# Nanobody variants against a PhyR sigma2 domain-containing protein

The target was a PhyR sigma2 domain-containing protein from Alphaproteobacteria.

Target sequence: MSWIDIITNELPRLRLYASAALGSTASGDLAVEAALATIFAQHLPDPPERVVLFRRLDHQARRTSPMPDSEREELLKHVGGFAPVEAAEIVRWGGRALRRSAG

Starting nanobody, numbered sequentially along the chain: QVQLVESGGGLVQPGGSLRLSCAASGFTFSSYVMTWVRQAPGKGPEWIADIGPGGNVNRDDSTKGRFTISRDNAKNTLYLQMTSLKPEDTALYYCTAFSIRLPRSGDIPNYRGPGTQVTVSS

This is the structural model for those sequences.
Amino acid sequence: MSWIDIITNELPRLRLYASAALGSTASGDLAVEAALATIFAQHLPDPPERVVLFRRLDHQARRTSPMPDSEREELLKHVGGFAPVEAAEIVRWGGRALRRSAG
Amino acid sequence: QVQLVESGGGLVQPGGSLRLSCAASGFTFSSYVMTWVRQAPGKGPEWIADIGPGGNVNRDDSTKGRFTISRDNAKNTLYLQMTSLKPEDTALYYCTAFSIRLPRSGDIPNYRGPGTQVTVSS
């Protein structure tokens, strides 16, 4: 399964998460585009995964989102369908990582 | 109008090599993610590799070490170098062009060519 396959399958959830976290479709879509650019500009050696895709998106969204980490974590569970551990990992990777990342 | 035209396919012996090309026009080639995909008779499409605007490559483990994706942005051309070909590599090979710019609604544009046939047989 390619990054393009995962992005295509997840696009509705990505847009919904980003628009909710940022307060508008326009600002949400800019964050989604920025996240996709990071995947194809500095591709990680890891296989394509939903968790990594949403981590890249949350990294972009958190820069300007008024929503605190705990609320974005709840969005990831409800909108993204993530288990509690996965949602926590996505939000936490913005500050530190259990798994190696570029940042 | 967007066009992707593959070439370089044909009949080749096991252990042989081929270089596929995908000539692109009608869009800003250098800003798209380019992909090679193959589809064997009776099977679903199988992703092989992609290459980003900056040259970053991601590829499937099954053809790792035998197939190399590259692009020449000055010539608007995508390449797939195939070596050590096996009968199981027999398929229709086609390229795709994937935009990361989101439309206001609907899916991201993802253009594809008609493909070039590769047949590996003794």
């Amino acid at each position: 399964m390619s990054w393009i396959d995962i992005i295509t399958n997840e696009l509705p959830r990505l847009r919904l998460y980003a628009s909710a976290a940022l307060g508008s479709t326009a600002s949400g879509d800019l964050a989604v585009e920025a996240a996709l650019a990071t995947i194809f500009a500095q591709h990680l050696p890891d296989p394509p995964e939903r968790v990594v895709l949403f981590r890249r998106l949350d990294h972009q969204a958190r820069r300007t989102s008024p929503m605190p980490d705990s609320e974005r974590e709840e969005l990831l569970k409800h909108v993204g369908g993530f288990a509690p551990v996965e949602a926590a990992e996505i939000v936490r990777w913005g500050g530190r990582a259990l798994r190696r990342s570029a940042g | 109008q967007v066009q992707l035209v593959e070439s370089g396919g044909g009949l080749v012996q096991p252990g042989g090599s081929l270089r596929l090309s995908c000539a692109a026009s009608g869009f800003t080639f250098s800003s798209y993610v380019m992909t090679w995909v193959r589809q064997a008779p009776g099977k679903g499409p199988e992703w092989i590799a992609d290459i980003g605007p900056g040259g970053n490559v991601n590829r499937d483990d099954s053809t790792k070490g035998r197939f190399t994706i590259s692009r020449d942005n000055a010539k608007n051309t995508l390449y797939l170098q195939m070596t050590s070909l096996k009968p199981e590599d027999t398929a229709l090979y086609y390229c795709t062009a994937f935009s990361i710019r989101l439309p206001r609604s609907g899916d991201i544009p993802n253009y594809r060519g008609p493909g070039t046939q590769v047949t590996v047989s003794s």

All structures and binding effects described here were computed, and none is an experimental measurement.

Candidate 1. With F98L, L102I and D107G in the binder's CDR3, predicted affinity fell far below that of the starting design, which remained the reference. F98 had rested against target I4, while L102 had touched target R15, D29, V32 and E33 and made a backbone hydrogen bond to E33. D107 had no steady partner. The candidate could not be placed reliably on the target, and the loss could not be assigned to any one edit.

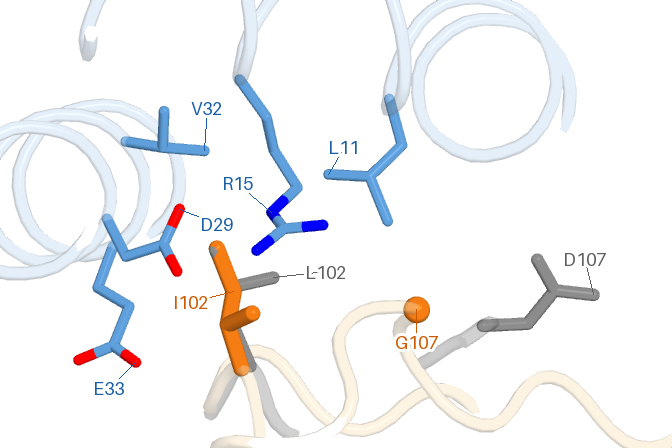
L102I and D107G near target L11, R15, D29, V32 and E33, with old side chains in gray, new ones in orange and target residues in blue. Dashes in these pictures mark polar contacts in a single prediction; the text goes by what most predictions agree on, which may be fewer bonds.

Candidate 2. For R104W in CDR3, the direction of predicted binding was sharply downward. The arginine had only grazed target R15, and the tryptophan variant had no dependable binding geometry. So slight a contact did not explain the loss, although a bulky, rigid ring may have been hard for the loop to accommodate.

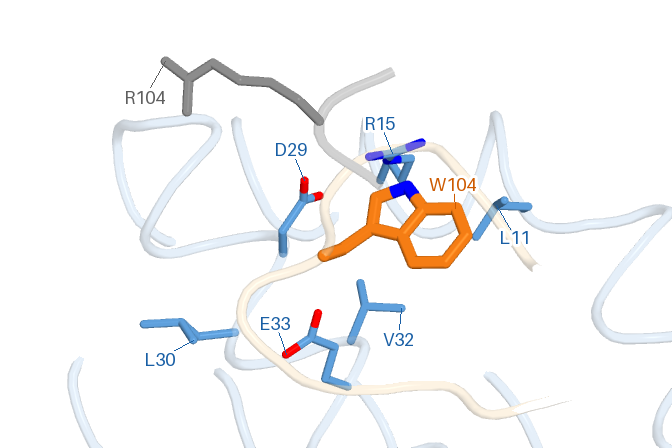
R104W laid onto the reference pose, with target L11, R15, D29, L30, V32 and E33.

Candidate 3. The variant combining V33N in CDR1 with D50S and N56D in CDR2 was predicted to be strongly affinity-lowering. In the reference, V33 lay against target F40, D50 brushed target S2 and F40, and N56 touched target Q42 and hydrogen-bonded to the H43 backbone. No convincing complex emerged after the edits. A polar group beside F40 or a new charge near the target backbone could have been costly, but these were not tested separately.

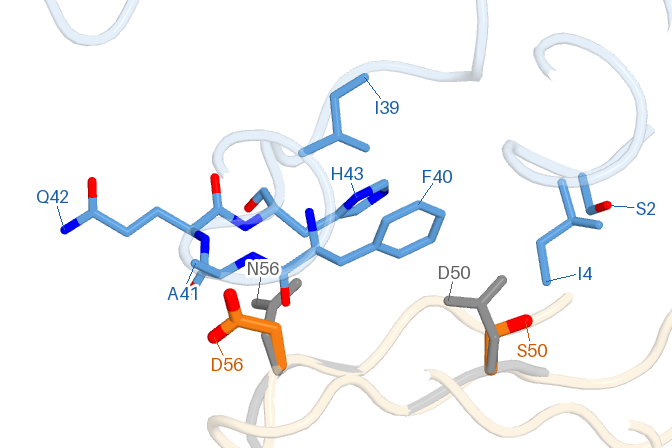
N56D and D50S laid onto the reference pose, with target S2, I4 and I39 through H43.

Candidate 4. With P103S in CDR3, the modelled interface was likely better than that of the reference. The proline backbone had hydrogen-bonded to target R15, whereas serine made no lasting contact, and binder L102 also lost touch with target V32. The contacts therefore did not explain the gain. Proline restricts the backbone, so its removal may have let the loop settle more comfortably. This candidate became the reference.

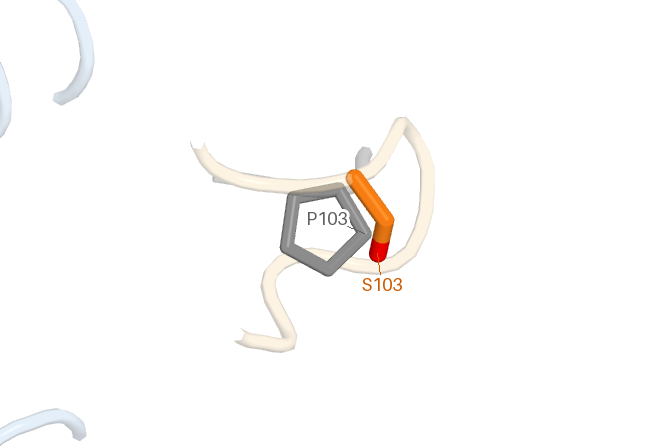
P103S, with no target residue close enough to be drawn.

Candidate 5. Consider I100Y in CDR3, which hurt predicted binding. Tyrosine met the same target residues as isoleucine: L36, A37 and F40. Elsewhere, binder N58 gained packing and a hydrogen bond with target H43, and L102 reached target L11, but binder V33, W47 and N56 lost their packing against target F40, S2 and Q42, respectively. The larger ring may have shifted how the nanobody sat on this hydrophobic stretch of helix.

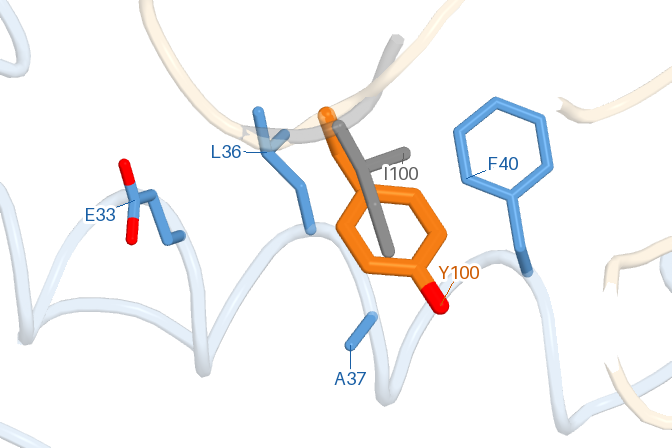
I100Y beside target E33, L36, A37 and F40.

Candidate 6. Versus the reference, the CDR3 variant G106S was predicted to be a much weaker binder. Glycine had made only glancing contact with target L11 and R15, and with serine the binding position became uncertain. Glycine fits tight spaces and allows backbone angles that other residues disfavor, and either property might have mattered here.

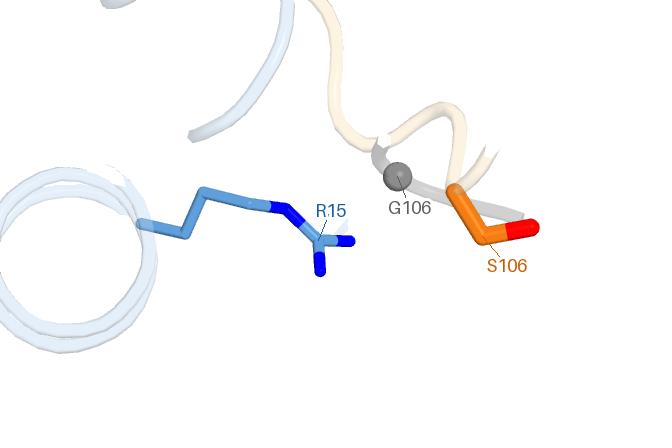
G106S laid onto the reference pose, with target R15.

Candidate 7. Predicted affinity decreased following G52Y in CDR2. Glycine had scarcely reached target F40, whereas tyrosine packed against it, and binder V33 gained contact with target I4. However, binder N56 lost both its packing against target Q42 and its hydrogen bond to the H43 backbone. The added aromatic contact apparently did not repay the disturbance further along the loop.

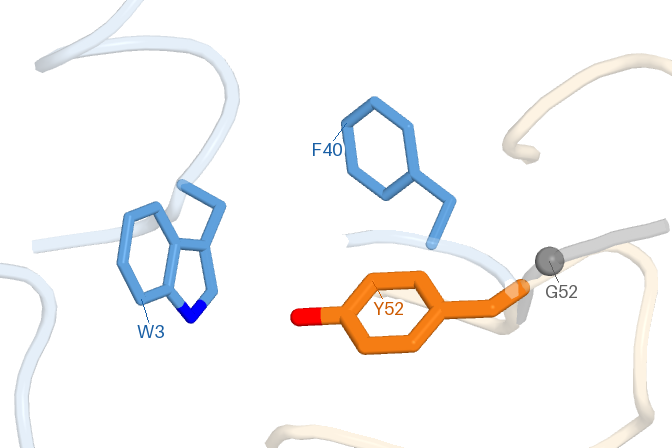
G52Y beside target W3 and F40.

Candidate 8. For D107V in CDR3, predicted binding showed no clear movement either way. Aspartate and valine both merely skimmed target L11. Exchanging a charge for a hydrophobic group probably mattered little because neither was substantially buried against the target. The edit was not kept.

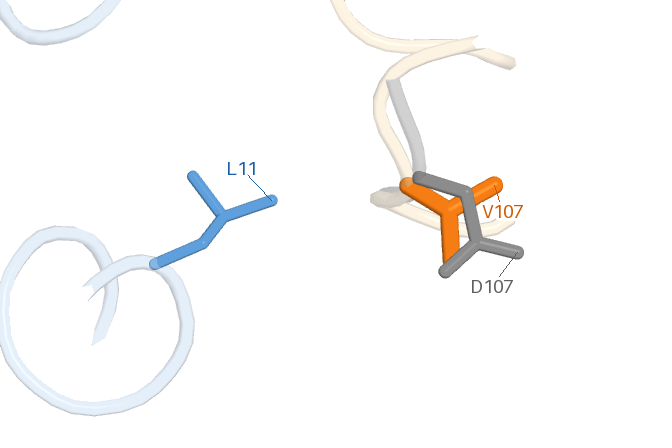
D107V near target L11.

Candidate 9. D107G, at the same position, was predicted to be affinity-preserving. Glycine also stayed at the fringe of target L11, while binder L102 gained packing against that residue without evident benefit. The reference was unchanged. This tolerance suggested that candidate 1 had suffered from its other edits or their combination, although that candidate had still carried P103.

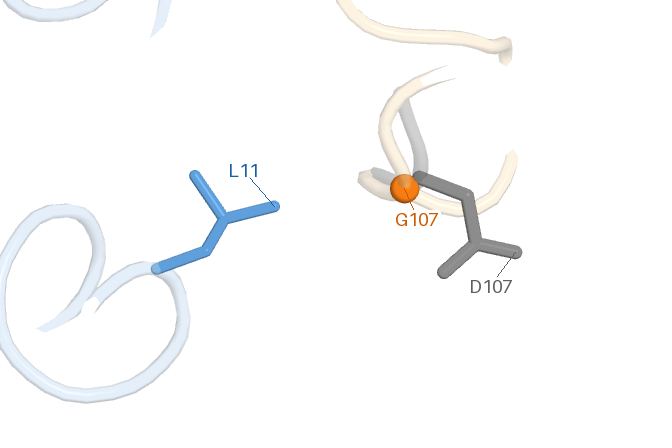
D107G near target L11.

Candidate 10. With I108L in CDR3, the modelled interface was likely far better than that of the reference. Isoleucine had packed against target L11, and leucine kept that contact while also reaching target L36. Binder L102 gained contact with L11 too, while F98 lost one with target I7. Leucine has the same size as isoleucine but branches farther from the backbone, which may have suited the hydrophobic space between the two target leucines. The new reference carried P103S and I108L.

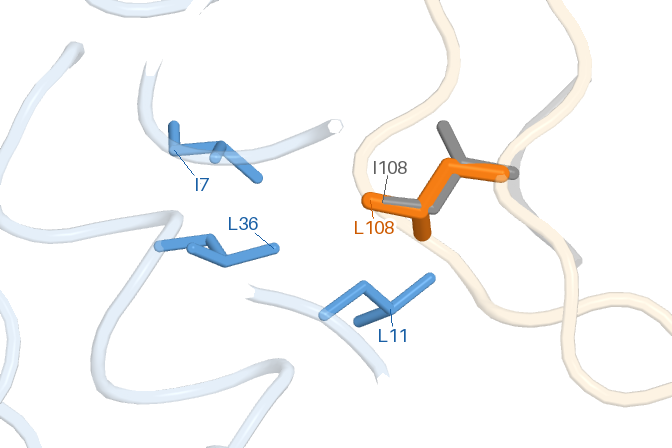
I108L among target I7, L11 and L36.

Candidate 11. Next came I100L, R101P and L102I in CDR3, which together badly hurt predicted binding. I100 had covered target L36, A37 and F40, and R101 had lightly touched target E33. L102 had lain against target L11, R15, D29 and E33, with its backbone hydrogen-bonded to E33. The edited binder found no reliable placement. Proline between two reshaped side chains may have distorted this segment, but no single cause was isolated.

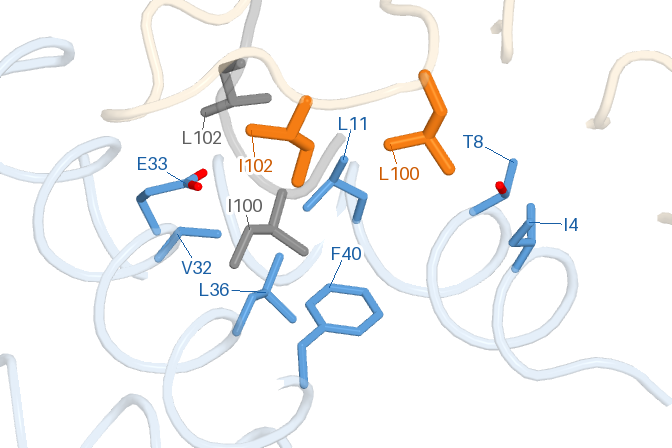
L102I and I100L with target I4, T8, L11, V32, E33, L36 and F40.

Candidate 12. Against the reference, the variant with N58D in CDR2 and L102I and S105G in CDR3 was expected to bind far more weakly. Neither N58 nor S105 had held a steady contact, so only the edit at L102 directly altered a residue engaged with the target, around R15 and E33. The resulting complex was too uncertain to interpret. Extra loop flexibility from glycine or the added negative charge might also have contributed.

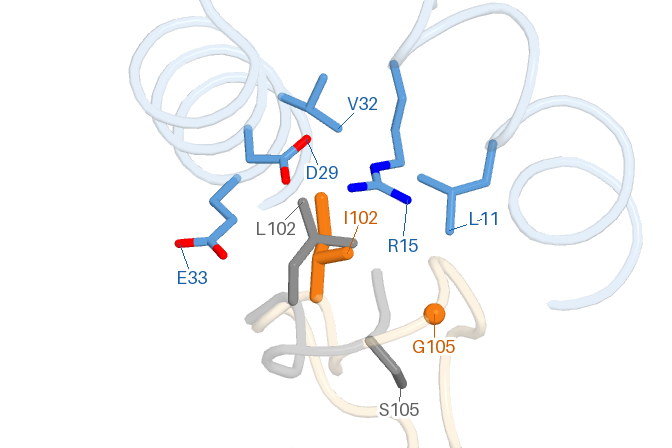
L102I and S105G with target L11, R15, D29, V32 and E33.

Candidate 13. Computed affinity dropped steeply following S105I in CDR3. Serine had no consistent partner, while isoleucine just reached target R15, and binder L102 lost its packing against that arginine. A bulky, branched side chain may have changed the shape of the loop, so that a position with little contact of its own disturbed a neighbor with much more.

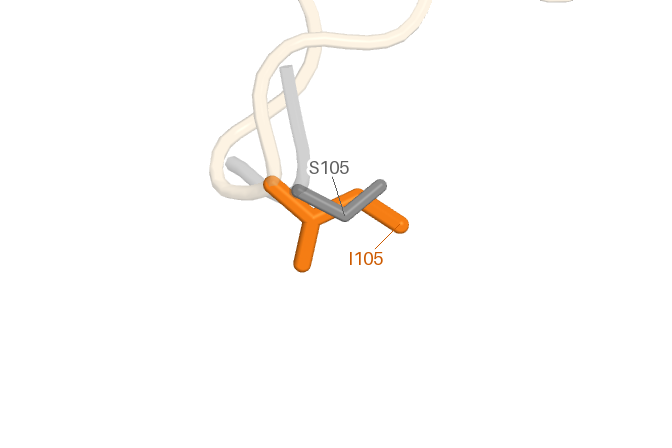
S105I, with no target residue near enough to be shown.

Candidate 14. For N56S and N58Y in CDR2 together with L102I in CDR3, predicted binding moved upward. Where N58 had lacked a steady partner, tyrosine packed against target W3, I39, F40 and H43 and hydrogen-bonded to the backbones of I39 and L44. N56 had touched target A41 and Q42 and bonded to the Q42 backbone, whereas serine touched F40 and Q42 and bonded to the F40 backbone. I102 exchanged target L11 for V32 and retained the other contacts of L102. Binder D50 also met target I4, and binder G54 formed a backbone-to-backbone hydrogen bond with F40. Tyrosine's ring and hydroxyl plausibly suited this mixture of nonpolar surface and exposed backbone, but the gain belonged to the edits as a group. All three entered the reference.

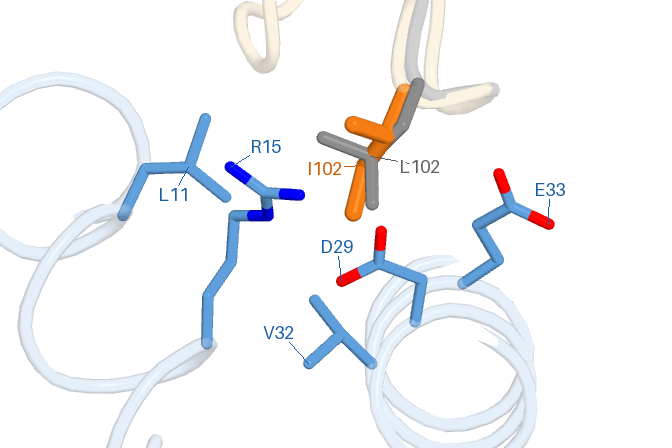
L102I beside target L11, R15, D29, V32 and E33.

Candidate 15. The variant with S56N and Y58N in CDR2 and F98L in CDR3 was predicted to be affinity-lowering. N58 only brushed target H43 and L44, giving up the tyrosine's broad contact. N56 left target F40, packing against A41 and Q42 and bonding to the Q42 and H43 backbones. L98 touched target I4 as phenylalanine had. Binder G54 lost its bond to F40, and binder D61 came near the like-charged target D46. The changes pointed toward CDR2 as the cause, without excluding F98L.

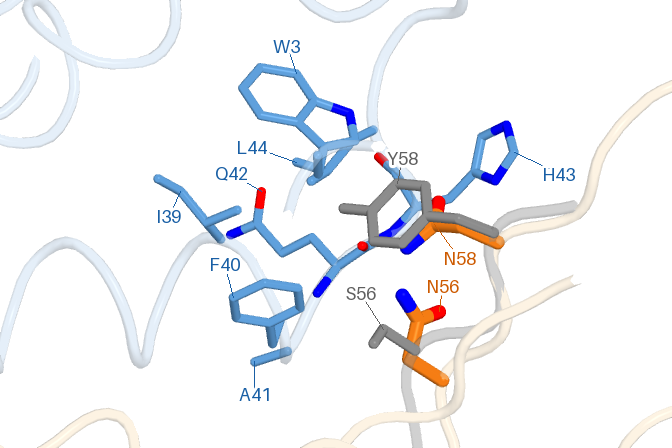
S56N and Y58N with target W3 and I39 through L44.

Candidate 16. With Y58R alone in CDR2, the modelled interface was likely worse than that of the reference. Arginine kept the packing against target W3 and the bond to the L44 backbone, but lost the contacts with I39, F40 and H43. Binder G54 and S56 lost their hydrogen bonds to target F40, and D50 parted from target I4. This single edit supported a role for the tyrosine itself, perhaps both filling the site and steadying the surrounding loop.

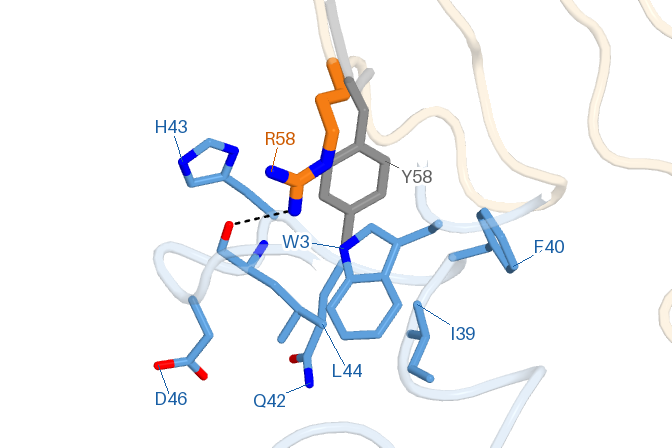
Y58R with target W3, I39, F40, Q42, H43, L44 and D46.

The best design overall was candidate 14, carrying N56S, N58Y, L102I, P103S and I108L. Its interface was modelled with confidence, and it was predicted to bind far better than the starting nanobody.

Final sequence: QVQLVESGGGLVQPGGSLRLSCAASGFTFSSYVMTWVRQAPGKGPEWIADIGPGGSVYRDDSTKGRFTISRDNAKNTLYLQMTSLKPEDTALYYCTAFSIRISRSGDLPNYRGPGTQVTVSS

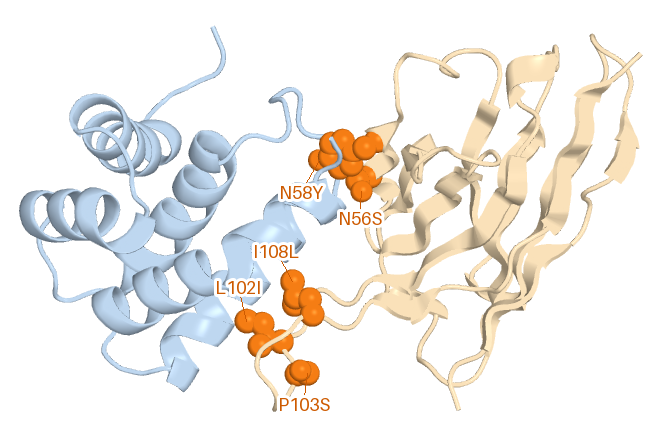
The whole final complex, with the target in pale blue, the binder in pale orange and side chains that differ from the start as orange spheres.

Against this target, the predictions favored aliphatic CDR3 side chains fitted to the helical surface: isoleucine at 100 against target L36, A37 and F40, and leucine at 108 spanning target L11 and L36. Position 102 lay beside target R15, D29 and E33 and bonded to E33 through its backbone. Both leucine and isoleucine could do this, and they were never compared in isolation. In the final model, binder R101 added a salt bridge to E33, while V33, W47 and F98 covered target F40, S2 and I4, respectively. In CDR2, the favored arrangement was tyrosine at 58 against target W3, I39, F40 and H43, accompanied by the small residues G54 and S56 bonding to the F40 backbone.

The predictions disfavored tyrosine at binder positions 52 and 100, arginine at 58, and proline rather than serine at 103. The larger side chains tried at 104, 105 and 106 were especially costly despite little direct contact there, whereas 107 tolerated both valine and glycine. Added bulk was favored only where it reached more of the target while neighboring residues kept their hold.